A nanobody against a bacterial nucleotide modification associated domain-containing protein

Here is our target: MTFEMVLKQMQAVHEAKNADYGNSFELAADLLGRPVVEVLLSRMIDKVSRAANLVRSGQAAVADESLADTLLDLANYSVLAMLALRDRGAVEYSR

And here is the starting nanobody, our first lead: QVQLVETGGGLVQPGGSLKLSCAASGSSVSRYVMGWYRQAPGKQRELVATMYPKGSTYSEDSVKGRFTISRDNAKNTVYLQMNSLKPEDTAVYYCNALSPSGNFEEYWGQGTQVTVSS

Folding the sequences together gives this model.
Amino acid sequence: MTFEMVLKQMQAVHEAKNADYGNSFELAADLLGRPVVEVLLSRMIDKVSRAANLVRSGQAAVADESLADTLLDLANYSVLAMLALRDRGAVEYSR
Amino acid sequence: QVQLVETGGGLVQPGGSLKLSCAASGSSVSRYVMGWYRQAPGKQRELVATMYPKGSTYSEDSVKGRFTISRDNAKNTVYLQMNSLKPEDTAVYYCNALSPSGNFEEYWGQGTQVTVSS
């Protein structure tokens, strides 16, 4: 398994969830009057908490949402947060 | 367990065209990140093209505009259409299926030889 292959897994997960949920982060931010980055950070906190619980419990590989699946979601939320910052002009995404 | 079998390789002149097939069994190609890779003699295997489960595609810069990945879900087959072939495209071409889940499930075919010679 290479770094490039993990990036492909991230892309596939992103496309699947985007097709199912669309712009749900932007909608949540609008309805709550909160920045999109704050909504994404809240989701990332949930994923970090789950990852910690899976490690502590020794169940990293056995659940329907494995530790690796949780980490793929966390990585994708980080990318979405960077894109949200770019749209506000705070961070330029260059590649 | 997924098995992948590549066909369609052969000898072709520069500027010619070739269409590779990757027939899958054991699971649907639409469940995987499908990829075409190639390995020239003495070089590392390199990515050529990717198709994601939802149908989006990507081709590497060296083949962009010349190679197109596609699939036929009814035949459970992924294709690589290769146009404007160059001698540097000479390689063994491999089909790859990568699970999008974190279980790191990955499958490779045995490859098919493509030779572009003037």

The site is a mostly helical surface of the target, built from the stretch between Met1 and Ala16 and another between Asp64 and Leu72. The nanobody meets it mainly through CDR2 and CDR3. We number sequentially along each chain, without an antibody numbering scheme. Every structure and every change in binding here is computed, and none has been confirmed by measurement.

1. The binder with S99R, in CDR3, is predicted to be a far weaker hit than the current lead. Ser99 hydrogen-bonds to the target's Gln9 through the backbone, and the mutant cannot be placed reliably. Arginine could make the same bond, so the contacts leave this result unexplained.

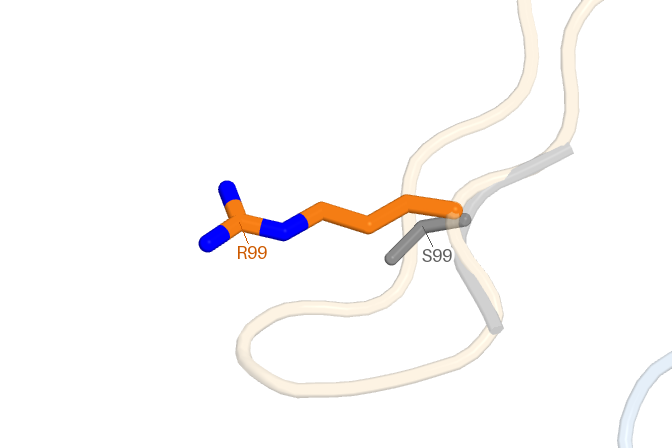
S99R laid onto the lead's pose, with the old side chain gray and the new one orange; target residues, blue in these close-ups, are too distant to appear. Here and below, any dashes link polar atoms that lie close in one sampled model; the text counts only contacts that most of the models share.

2. As a result of T50S, in CDR2, predicted affinity is lost. Thr50 rests against the target's Lys8 and hydrogen-bonds to it. Serine keeps the hydroxyl but lacks the methyl, which may remove some support for the lysine, though the mutant's pose is too uncertain to tell.

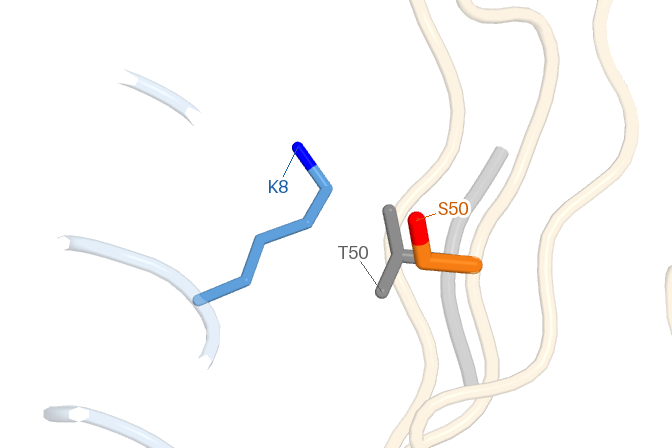
T50S beside the target's Lys8.

3. Introduce K54P in CDR2 and what you get is a steep decline in predicted binding. Lys54 lies along the target's Glu15 and Ala16, while the mutant has no dependable pose. Proline removes a long, positive side chain near an acid and also constrains the backbone; either could matter.

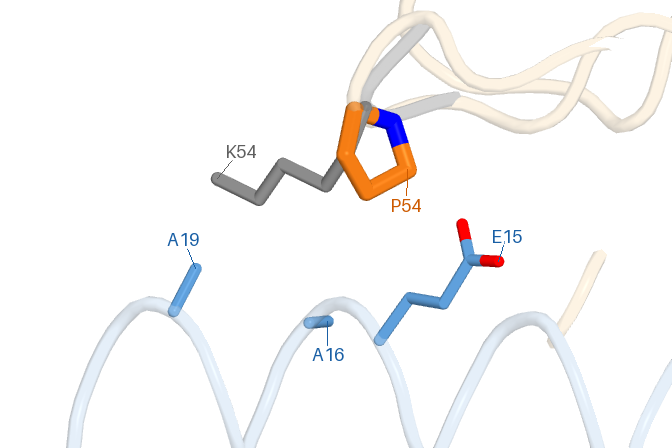
K54P with the target's Glu15, Ala16 and Ala19.

4. The binder with L98T, in CDR3, is modelled as a much weaker hit. Leu98 nestles against the target's Met1, Met5 and Gln9. We have no trustworthy pose for the mutant, but threonine is probably too short and polar to cover those methionines.

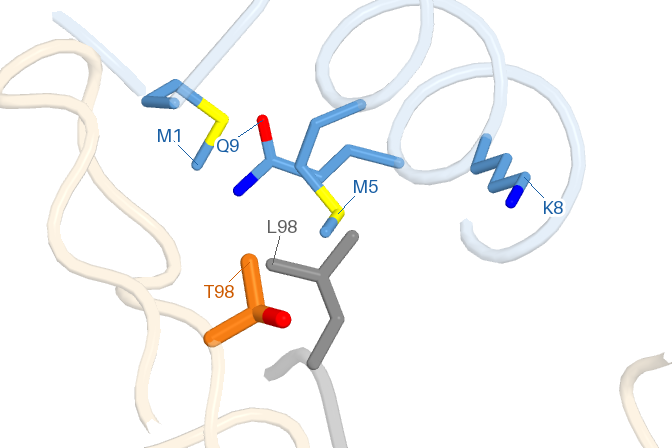
L98T with the target's Met1, Met5, Lys8 and Gln9.

5. As a result of L98K, much of the predicted affinity is lost, and the binding geometry is unresolved. Lysine has the reach, but brings a positive charge to a greasy patch beside the target's Lys8. Together with threonine, it suggests that this position needs a hydrophobic side chain.

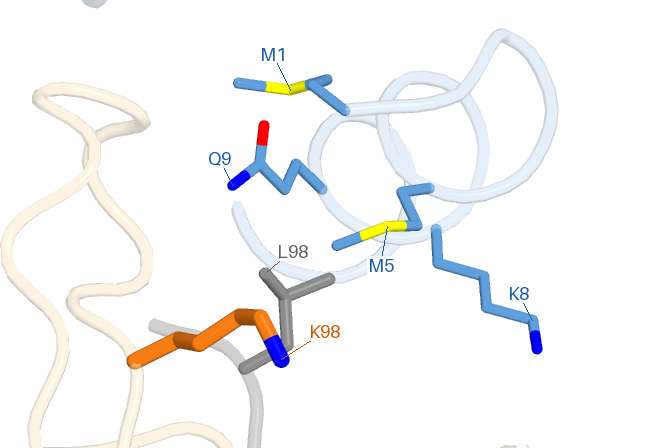
L98K with the target's Met1, Met5, Lys8 and Gln9.

6. Introduce F104A in CDR3 and you get an improvement in predicted binding. Phe104 leans on the target's Met1, which alanine only grazes. Meanwhile, the binder's Leu98 gains contact with the target's Lys8 and its Trp108 with Met5, while its Pro53 leaves Ala12. Perhaps removing the ring lets the loop settle more comfortably. We carry F104A forward.

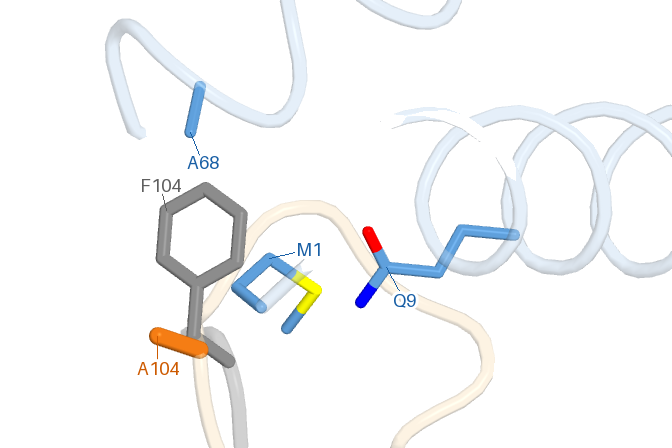
F104A with the target's Met1, Gln9 and Ala68.

7. The binder with E106W, in CDR3, is predicted to be a far weaker hit than the current lead. Glu106 sits against the target's Met5. You might expect tryptophan to suit a methionine, but no convincing pose emerges. The ring may be too bulky, or the lost charge may matter.

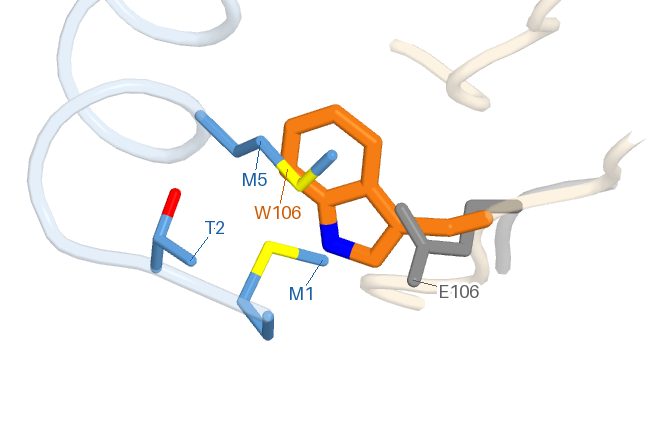
E106W laid onto the lead's pose, with the target's Met1, Thr2 and Met5.

8. As a result of S101H, in CDR3, predicted affinity is gained. Histidine keeps serine's backbone hydrogen bond to the target's Gln9 and adds a bond to Asp69, a natural partner for its ring. The binder's Gly102 also picks up a backbone bond to Gln9, although its Thr50 loses its hold on Lys8 and its Leu98 leaves Met1. The new bonds plausibly outweigh those losses. S101H joins the lead.

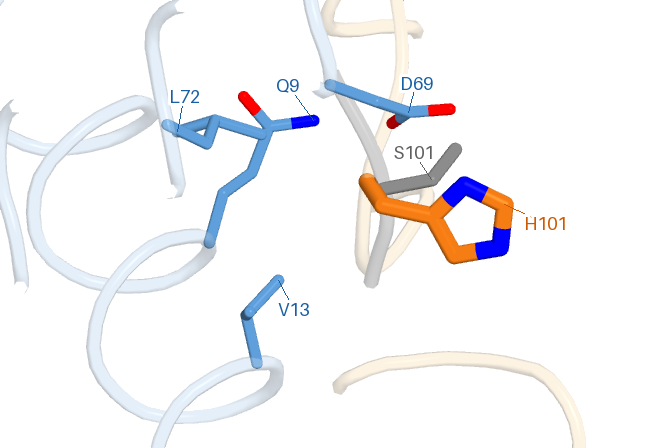
S101H with the target's Gln9, Val13, Asp69 and Leu72.

9. Introduce G102N in CDR3 and you get a sharp decline in computed binding, with no reliable pose. Gly102 makes backbone hydrogen bonds to the target's Gln9 and Asp69. So close an approach may leave no room for a side chain, or may need a conformation that glycine adopts most easily.

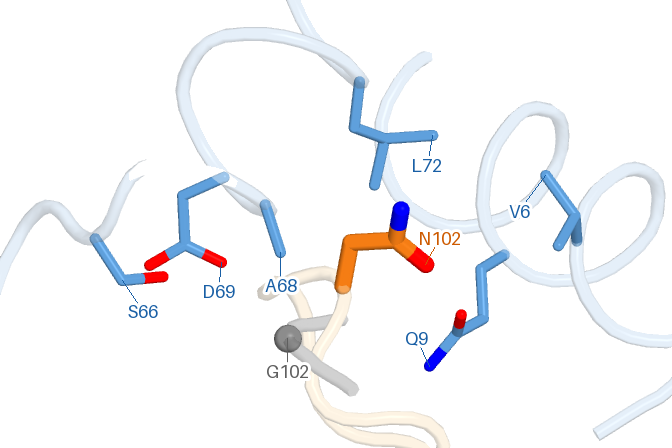
G102N with the target's Val6, Gln9, Ser66, Ala68, Asp69 and Leu72.

10. The binder with S56L, in CDR2, is expected to be a much weaker hit. Ser56 hydrogen-bonds to the target's Glu15. The mutant's placement is uncertain, but leucine has no hydroxyl to offer and would make a poor neighbor for a carboxylate.

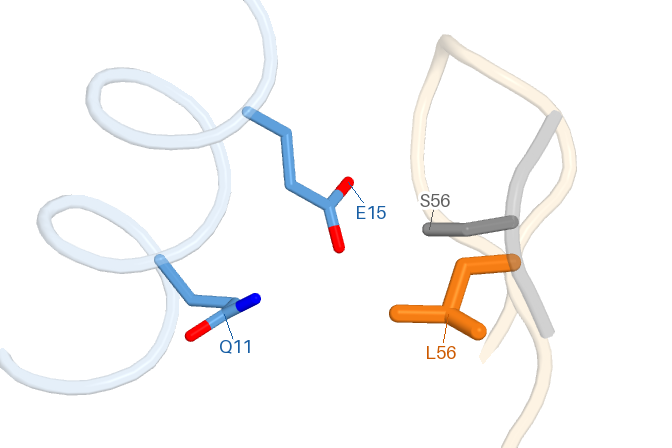
S56L with the target's Gln11 and Glu15.

11. As a result of N103L, in CDR3, modelled affinity is gained. Asn103 only brushes the target's Gln9 and Ala68. Leucine settles against Ala68 and Glu65, and a backbone hydrogen bond to Glu65 appears. Its nonpolar side chain probably suits the alanine's methyl and the glutamate's carbon stem. We keep N103L.

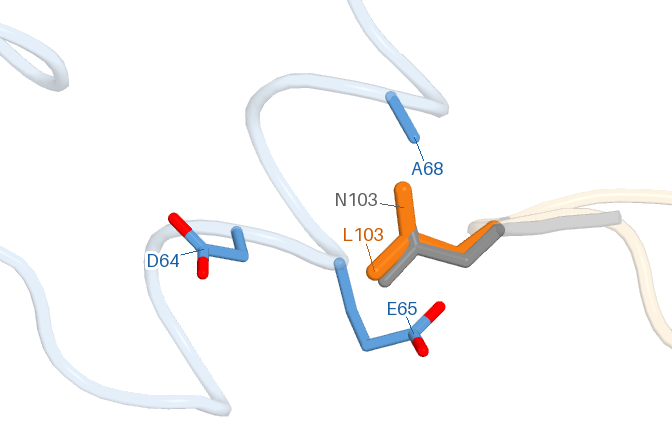
N103L with the target's Asp64, Glu65 and Ala68.

12. Introduce Y52N in CDR2 and you get a large decline in predicted binding. Tyr52 spreads across the target's Lys8, Gln11, Ala12 and Glu15, spanning successive helical turns. The mutant finds no credible pose, presumably because a small amide cannot replace that broad aromatic surface.

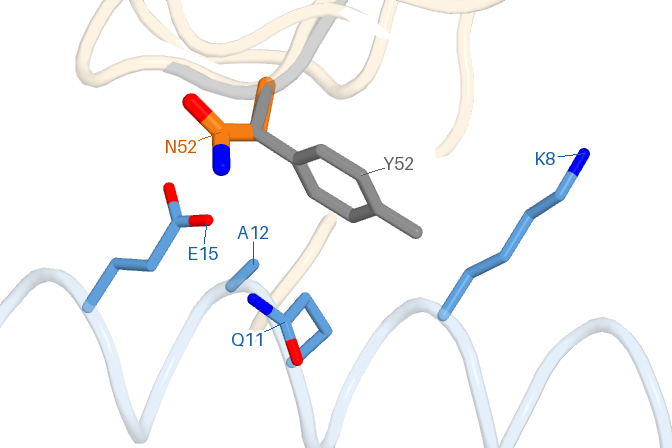
Y52N laid onto the lead's pose, with the target's Lys8, Gln11, Ala12 and Glu15.

13. The binder with V33I, in CDR1, is predicted to be a comparable hit to the current lead. Val33 skims the target's Lys8 and Ala12, and the longer isoleucine makes fuller contact with both. That brings no evident benefit, so Val33 stays.

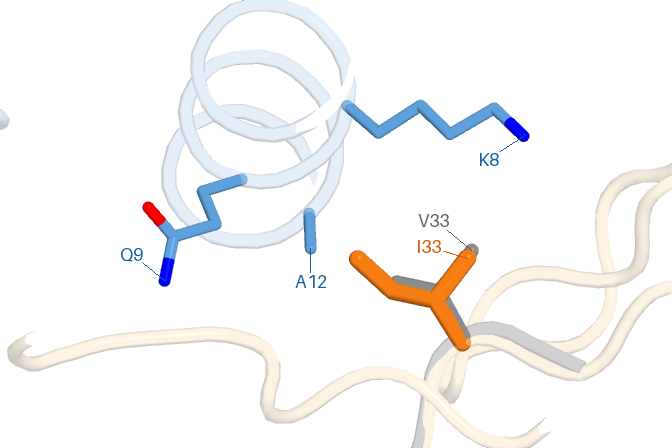
V33I with the target's Lys8, Gln9 and Ala12.

14. As a result of S56F, in CDR2, computed affinity is lost, though less severely than with leucine. The hydrogen bond from serine to the target's Glu15 gives way to one through the backbone. Both hydrophobic replacements are consistent with a preference for a small polar side chain here.

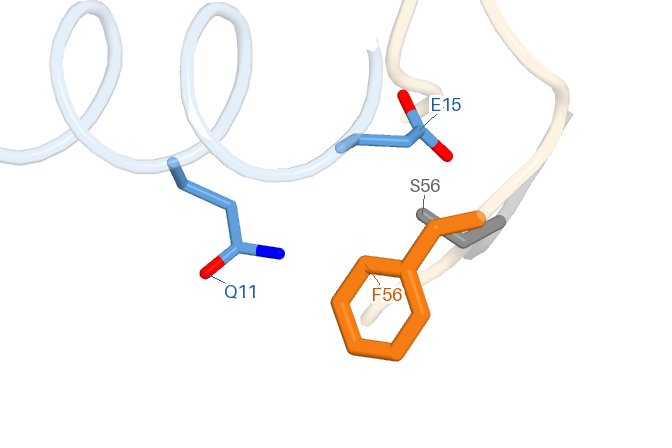
S56F with the target's Gln11 and Glu15.

15. Introduce G102K in CDR3 and you get a steep decline in predicted binding. Lysine might seem a good match for the target's nearby Glu65 and Asp69, yet the mutant cannot be positioned with any certainty. As with asparagine, a side chain probably disrupts glycine's backbone bonds to Gln9 and Asp69.

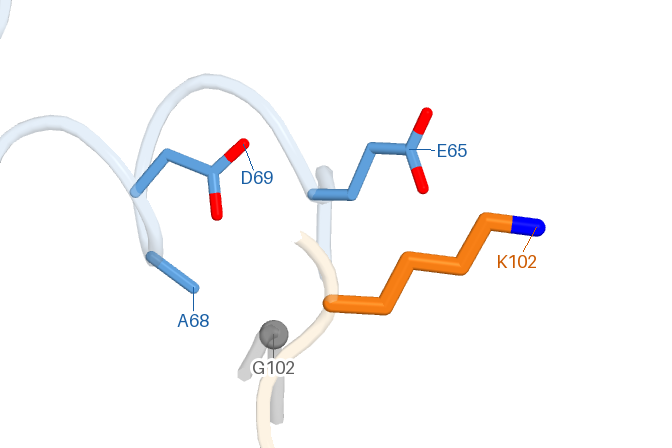
G102K with the target's Glu65, Ala68 and Asp69.

16. The binder with T50Q, in CDR2, is modelled as a comparable hit. In the current lead, Thr50 hardly reaches the target's Lys8. Glutamine restores that contact, and the binder's Pro53 returns to the target's Ala12, without a clear payoff. Given the earlier serine result, this position may accept a longer side chain more readily than a smaller one. We retain Thr50.

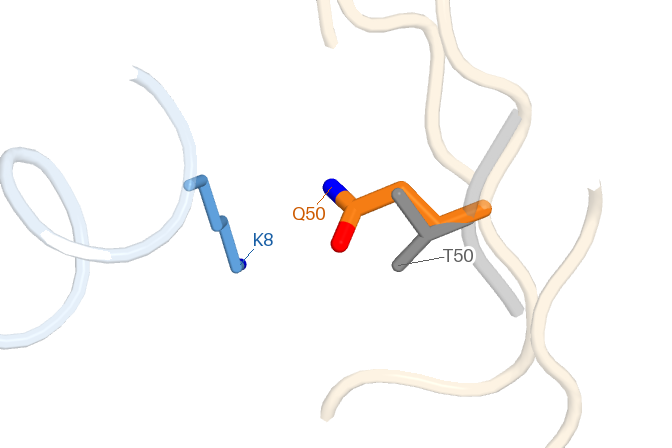
T50Q beside the target's Lys8.

Our best design overall carries F104A+S101H+N103L, all in CDR3. It is predicted to bind far better than the start, with moderate confidence in the modelled interface.

Here is its sequence: QVQLVETGGGLVQPGGSLKLSCAASGSSVSRYVMGWYRQAPGKQRELVATMYPKGSTYSEDSVKGRFTISRDNAKNTVYLQMNSLKPEDTAVYYCNALSPHGLAEEYWGQGTQVTVSS

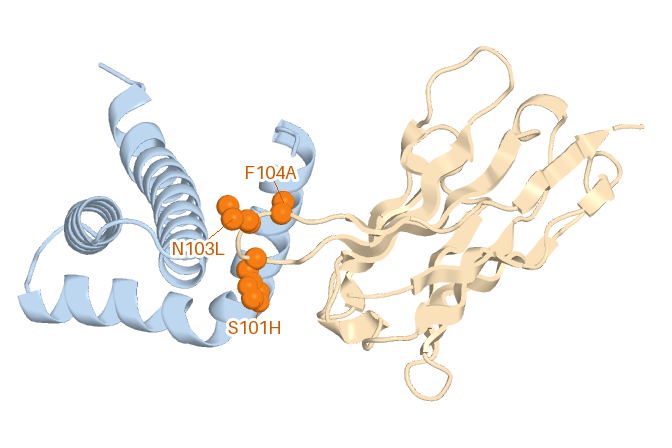
The final complex, with the target pale blue, the binder pale orange and the side chains that differ from the start as orange spheres.

So what does this target want? Along its first helix, the predictions favor a broad aromatic at binder position 52, covering the target's Lys8 through Glu15. They also favor keeping the binder's Lys54 beside the target's Glu15 and Ala16, and a small polar residue at 56 to hydrogen-bond to Glu15. In the final model, the nanobody's framework Tyr37 bonds to the target's Lys8, although no mutant tests it.

In CDR3, the predictions favor a hydrophobic leucine at 98 and a small alanine at 104 against the target's methionine patch, with Glu106 left in place. The binder's Ser99, His101 and Gly102 hold the target's Gln9 through backbone bonds, and Gly102 also reaches Asp69. Histidine is preferred to serine at 101, although its own bond to Asp69 is absent from the final model. A leucine at 103 extends the interface to the target's Glu65 and Ala68.

The predictions argue against side chains at binder position 102, polar residues at 98, large hydrophobic ones at 56, bulk at 99, 104 or 106, proline at 54, and shrinking 50 or 52. Enlarging 33 or 50 adds contact with no clear gain in predicted binding.